# Binding the strand surface of a mannose-6-phosphate isomerase domain

A binder at this site has to cover a broad surface of greasy and aromatic side chains while accommodating the acidic residues and loop backbone around it. The target is a mannose-6-phosphate isomerase type II C-terminal domain-containing protein from Candidatus Doudnabacteria, and the binder is a helical miniprotein of 69 residues.

Target: MGSMGGEPIIQSKPWGGEVWVVVQEKYAMKHIVVEASKRFSLQKHTKKEETWYIVSGSPIIVLGEKKFQAKKGDVIHVSPGTAHRMEAGSSDVEFFEVSTGFDDLWDITRLEDDYGR

Starting binder: NKEEIIKELKEIAKQMDVALGEDKKKFFELAKEFAIKFRELIMSDPEEIEALKNGDADKFIALLKLVNQ

Computed backbone of the complex, before any changes:
């Protein structure tokens, strides 16, 4: 297990942060915070499938052409090719991301990014 | 022991819920502890890892529901 053999990594982001629980060549699990009033990039992947489990907060979810509010306990599935983003709103959002199906380190396209990346 | 690891994960998750609103440094230190314990849980069941490698996240999500309510 790649990142399972050592100290868990904390990665800081301009919108929050994440802990890499498991990060392997073909699957990953991350524990993520999106800070209040922030959102990560609107993005899509060609092969990567994601499943989100909302632990805390009431984020606005962008998923393809849909936009809806999620809550604690919700599970959100992101199919390959689907544009997606989470917007925290008035409170911090805590969630887990489980991702599978990828085998390409560059499998991200950012469509909108508040931070110019 | 799976049941004991799950009990510990639930306790860490409760502390993280409190810390999120108060102390983000403490939250992320607890999240590292959670990650270490969760790794122990999933390593005890190679079938779950094999399912994940084949694109089936359902068992990981079920464990997350169990430990985070």
């Amino acid at each position: 297990m790649g990142s399972m053999g050592g100290e868990p990594i904390i990665q800081s982001k301009p919108w929050g942060g994440e802990v890499w629980v498991v990060v392997q060549e073909k699957y990953a699990m991350k524990h993520i915070v999106v800070e209040a009033s922030k959102r990560f990039s609107l993005q899509k992947h060609t092969k990567k499938e994601e499943t989100w489990y909302i632990v805390s907060g009431s984020p606005i979810i962008v998923l393809g052409e849909k936009k809806f509010q999620a809550k604690k306990g919700d599970v959100i599935h992101v199919s390959p090719g689907t544009a997606h983003r989470m917007e925290a709103g008035s409170s911090d959002v805590e969630f887990f991301e489980v991702s599978t199906g990828f085998d390409d380190l560059w499998d991200i396209t950012r469509l909108e990014d508040d931070y110019g990346r | 022991n799976k049941e004991e690891i799950i009990k510990e994960l639930k306790e860490i998750a409760k502390q993280m819920d409190v810390a999120l609103g108060e102390d983000k440094k403490k939250f992320f230190e607890l999240a590292k502890e959670f990650a270490i314990k969760f790794r122990e849980l999933i390593m005890s069941d190679p079938e779950e890892i094999e399912a994940l490698k084949n694109g089936d996240a359902d068992k990981f999500i079920a464990l997350l529901k169990l430990v985070n309510q």

All structures and outcomes here are computed, with none measured in a laboratory. Substitutions are always in the binder, and each design is compared with its parent, the best design so far.

## 1. A31Y + K53R

Predicted binding is much weaker. A31, in helix 2, only grazes target V19 and H31, while K53, in helix 3, rests on target Y27. The variant has no reliable pose. Tyrosine may be too bulky here, though the arginine could also contribute.

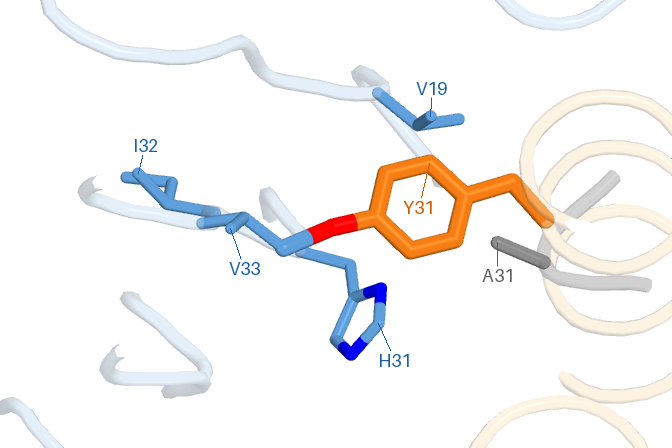
A31Y near target V19, H31 and V33, with the old side chain gray, the new one orange and target residues blue. These views use one predicted model apiece and draw its polar contacts as dashes; the discussion ignores those that don't recur across predictions.

## 2. K32M + A35V

Computed binding goes down. In helix 2, K32 forms a salt bridge with target E7, and A35 fits against target P8 and V21. No dependable pose emerges, but methionine cannot keep the charge pair, and branched valine may crowd the fit.

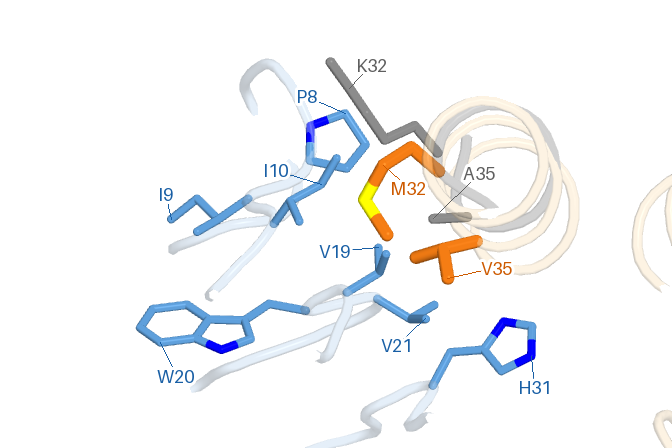
K32M + A35V laid onto the parent's pose, near target P8, I10 and V21.

## 3. F60G + K65R + N68E

This is a poorer predicted binder, with an uncertain pose. The parent's F60 brushes target M29 and V98, K65 lies on target Y53, and N68 on target V55. Glycine may loosen helix 4, and glutamate brings charge to a greasy patch.

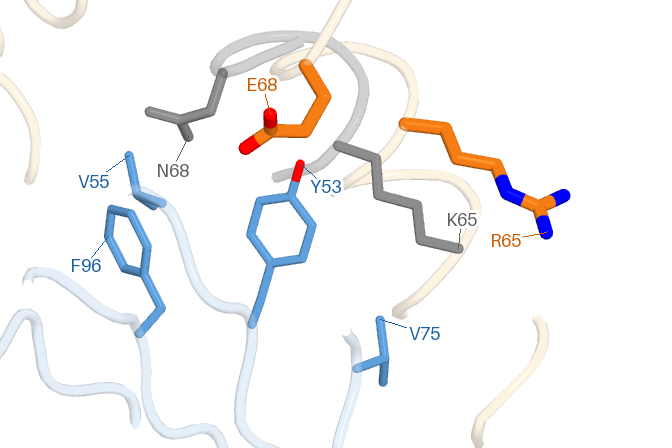
N68E and K65R laid onto the parent's pose, near target Y53, V55 and F96.

## 4. L20N + I36H + R39M

The design comes out far behind in the prediction. L20 had covered target V33 and D92, and I36 target P8. R39 had hydrogen bonded to the backbone of target S3, G6, W20 and V21. Methionine cannot replace those bonds, a plausible cause, though no trustworthy pose is available to confirm it.

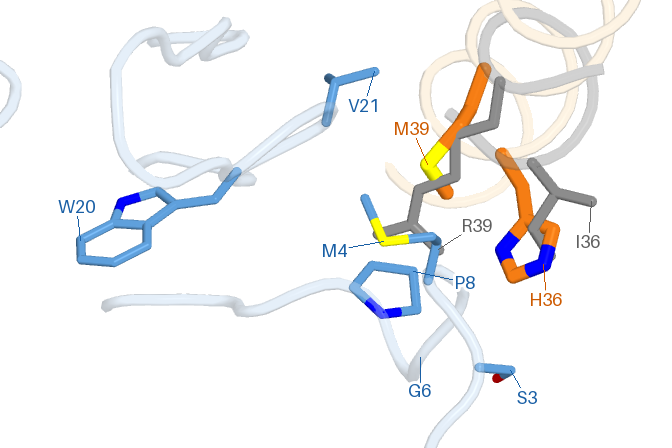
R39M and I36H near target M4, G6, P8, W20 and V21.

## 5. L20N + Q69V

Computed binding goes up sharply, and this becomes the parent. In the loop after helix 1, N20 trades leucine's packing for hydrogen bonds to target S56 and the D92 backbone. The terminal residue, previously without a steady contact, now skims target K72. The pose shifts, and binder D17 pairs with that lysine. Asparagine plausibly suits this polar edge, but its effect is not isolated.

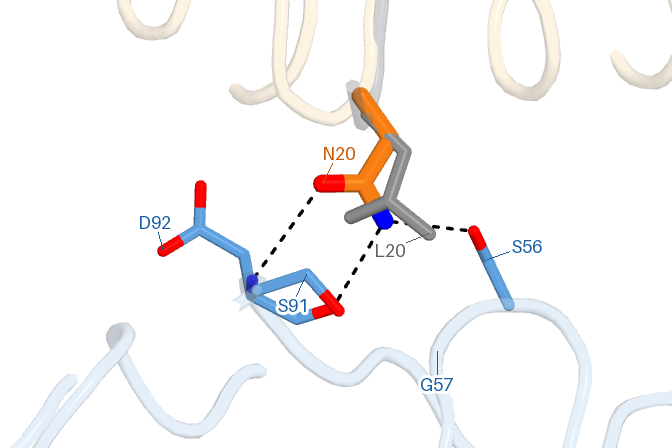
L20N near target S56 and D92, with the old binder laid onto the new pose.

## 6. N20L + L52I

The pair is predicted to impair binding greatly. The binder docks differently: position 20 gives up its hydrogen bonds and lands on target K26 and Y27, while position 52 leaves target V22 and Y27 for the area around V19, H31 and V33. Either substitution could drive the move.

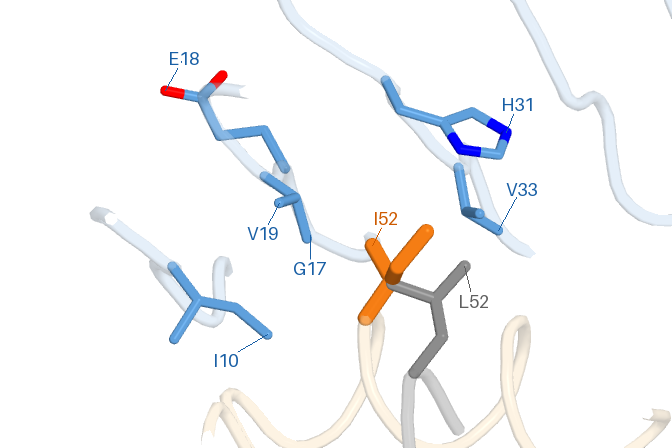
L52I near target V19, H31 and V33, with the old binder laid onto the new pose.

## 7. A31G + A35K

Predicted binding is far weaker. G31 loses alanine's packing on target E94 and its backbone hydrogen bond to target H31. K35 keeps the contacts with target V19 and H31, adding V21 and a hydrogen bond to H31, but binder K32 and F34 lose packing nearby. Glycine may destabilize the helix, and lysine may be too large.

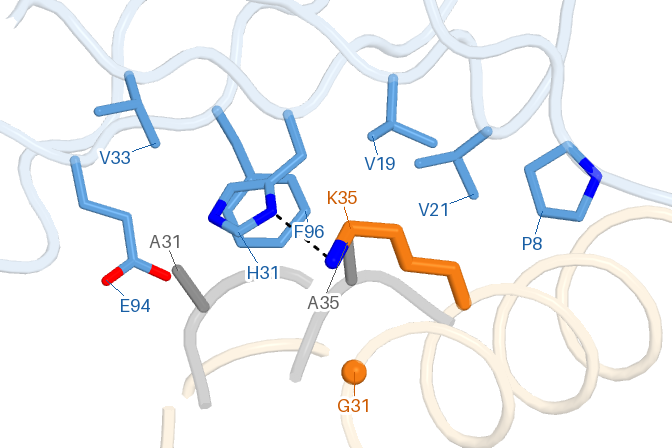
A35K + A31G near target V19, V21, H31 and E94.

## 8. N68I + V69Q

This is a better predicted binder and the new parent. I68 gives up asparagine's hydrogen bonds to target Y53 and V55 but packs against both and reaches F96, a patch that likely favors a hydrophobic partner. The restored Q69 makes a backbone hydrogen bond with target K72. As the pose shifts, binder N20 exchanges its bond to target D92 for one to E94.

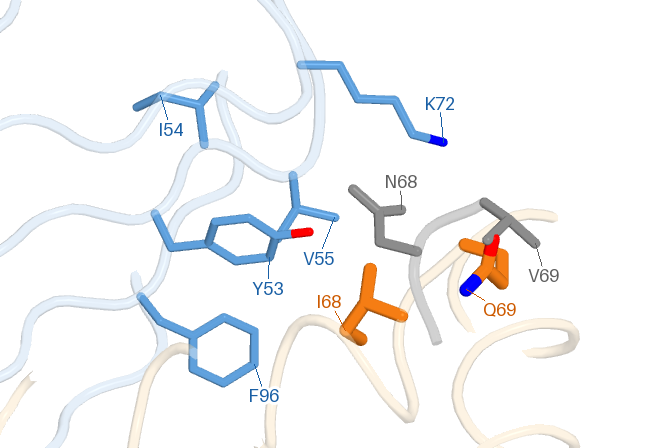
N68I + V69Q near target Y53, V55, K72 and F96.

## 9. N20F + L52V

Computed binding drops steeply. F20 forfeits the hydrogen bonds to target S56 and E94 without finding a steady contact, and V52 loses leucine's light touch on target Y27. The pose moves, also separating binder L64 from target M29.

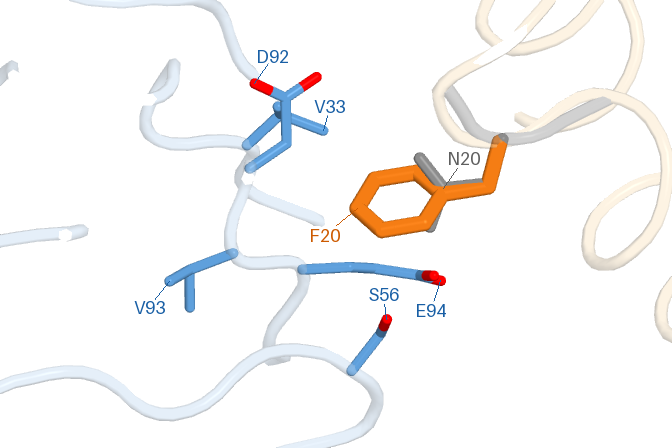
N20F near target S56, D92 and E94.

## 10. N20F + L52V + F60M

Predicted binding is about level with the parent, which is retained. F20 now lies on target V33, S56 and D92 through E94, and V52 meets target M4 and Y27. Position 60 keeps target M29 and swaps V98 for Y27. Only F60M separates this from design 9, so methionine accounts for the recovery in this background, perhaps because its flexibility lets the binder settle.

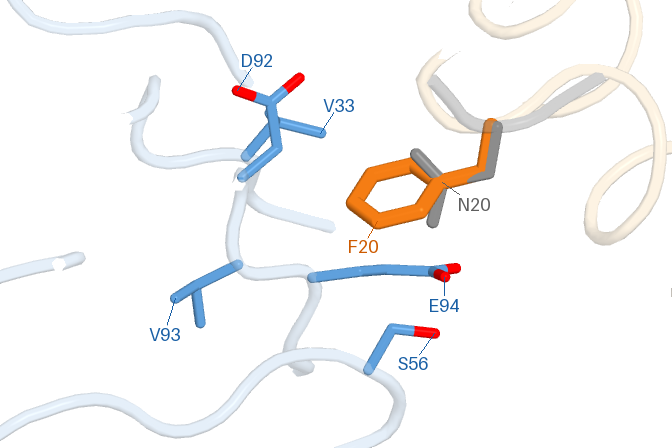
N20F near target V33, S56, D92 and E94.

## 11. K65M + I68R

The design falls well behind in the prediction. M65 lies on target Y53 as lysine did. R68 keeps target V55 and F96, loses Y53 and forms a salt bridge with E94, which no longer bonds to binder N20. The new charge pair may not repay the cost of placing arginine on a hydrophobic patch.

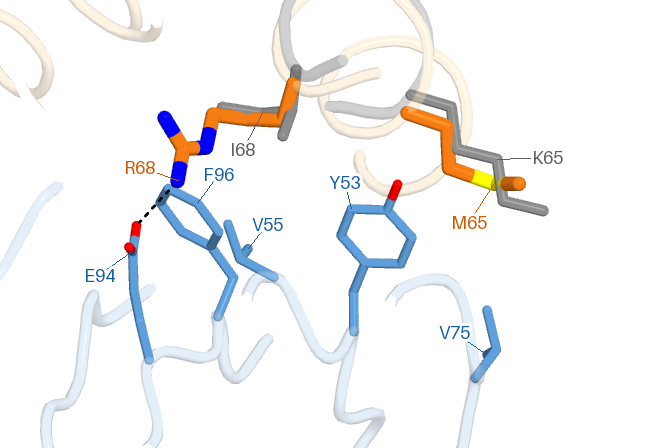
I68R + K65M near target Y53, V55, E94 and F96.

## 12. M43K + E48N + F60M

These substitutions are predicted to improve binding and are carried forward. K43, in helix 2, keeps methionine's packing on target M4 and adds a hydrogen bond to its backbone. M60 covers target M29 and V98 as phenylalanine did, and position 48 has no steady contact before or after. Binder L52, A57 and I61 gain packing, while N20 loses its bond to target E94. Design 10 makes F60M a plausible contributor, but the credit cannot be divided.

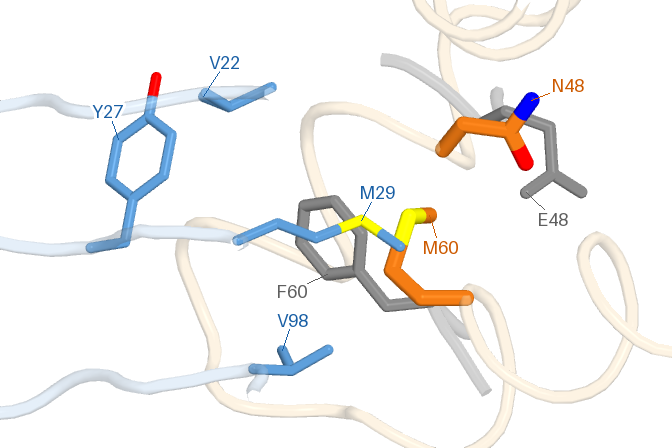
F60M and E48N, shown with target V22, Y27, M29 and V98.

## 13. A57L + I61L

This is a much poorer predicted binder. In helix 4, L57 keeps target V98 but leaves T51 for E49 and S99, while L61 touches target Y53 and V75 just as isoleucine did. The contacts do not clearly explain the loss, though position 57 may have little room.

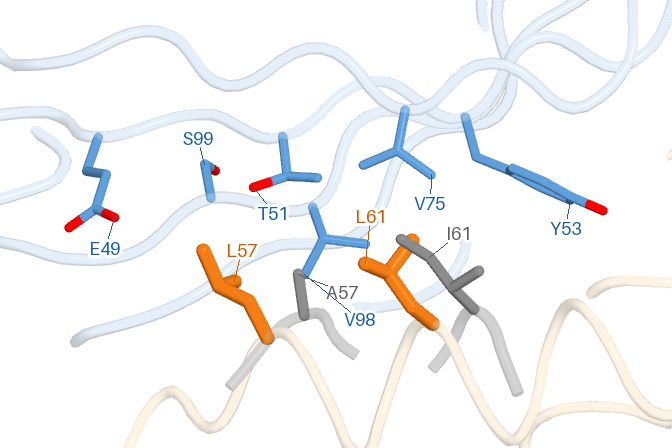
A57L + I61L near target T51, Y53, V75 and V98.

## 14. F38V + R39I + K53S

Computed binding goes down heavily, and no credible pose remains. Smaller side chains replace F38 on target M29 and K53 on target Y27. Isoleucine also cannot supply R39's hydrogen bonds to the backbone of target G6, W20 and V21. Any of these losses could matter.

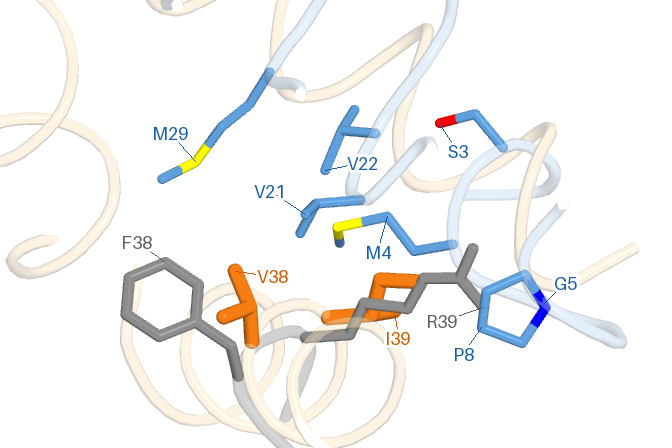
R39I and F38V laid onto the parent's pose, near target M4, P8, V21 and M29.

## 15. N20I + I49V

Predicted binding is essentially unchanged, and the parent stays. I20 exchanges the hydrogen bond to target S56 for packing on D92 and E94, while V49, in helix 3, loses contact with target M4. Binder G21 gains a backbone bond with target D92, which may compensate. Position 20 apparently need not be polar.

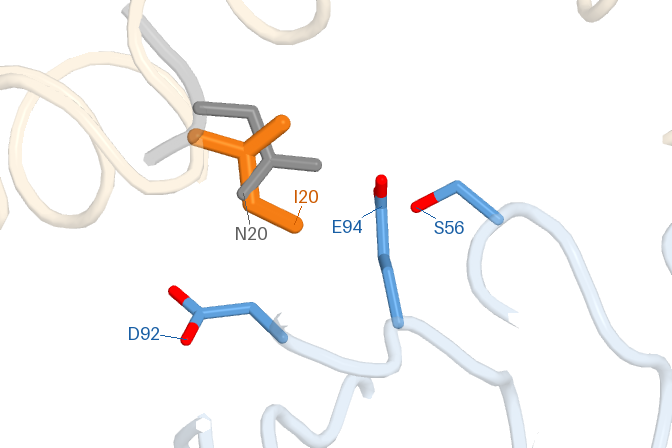
N20I near target S56, D92 and E94.

## 16. R39I + I68E

Predicted binding is much weaker, and the pose is unresolved. I39 cannot make arginine's bonds to the target backbone, and E68 puts an acid where isoleucine covered target V55 and F96. Both positions have fared poorly with these residues before, always alongside other substitutions.

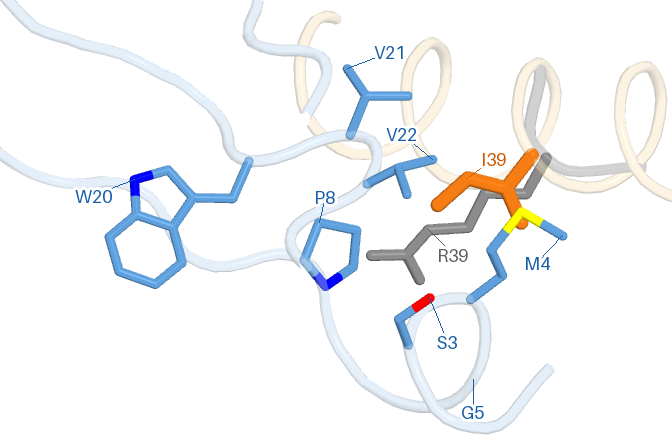
R39I laid onto the parent's pose, near target M4, P8, W20 and V21.

## The resulting binder

Design 12 is the best overall, carrying L20N + M43K + E48N + F60M + N68I. It has a confidently modelled interface and is a far better predicted binder than the start.

Final binder: NKEEIIKELKEIAKQMDVANGEDKKKFFELAKEFAIKFRELIKSDPENIEALKNGDADKMIALLKLVIQ

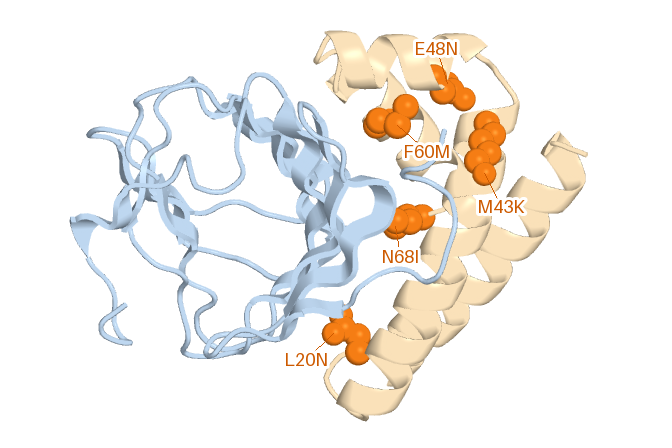
The final complex, with the target pale blue, the binder pale orange and side chains that differ from the start as orange spheres.

## What this target wants

The predictions favor broad hydrophobic coverage. Binder F27 and F28 cover the area around target V33, while F34, F38, M60, I61 and L64 cover target M29, Y53, V75, F96 and V98. Flexible methionine suits position 60, and isoleucine suits position 68, against target V55 and F96.

At the margins, the predictions favor R39 and K43 bonding to target backbone, K32 pairing with target E7, and K53 resting on target Y27. Asparagine at position 20 bonds to target S56, although hydrophobic residues can match it in some combinations.

Avoid replacing R39, putting a charge at position 68, introducing glycine into the helices, or enlarging the alanines at 31, 35 and 57. Every design that does so comes out behind in the prediction, but each combines substitutions, so these cautions remain inferences.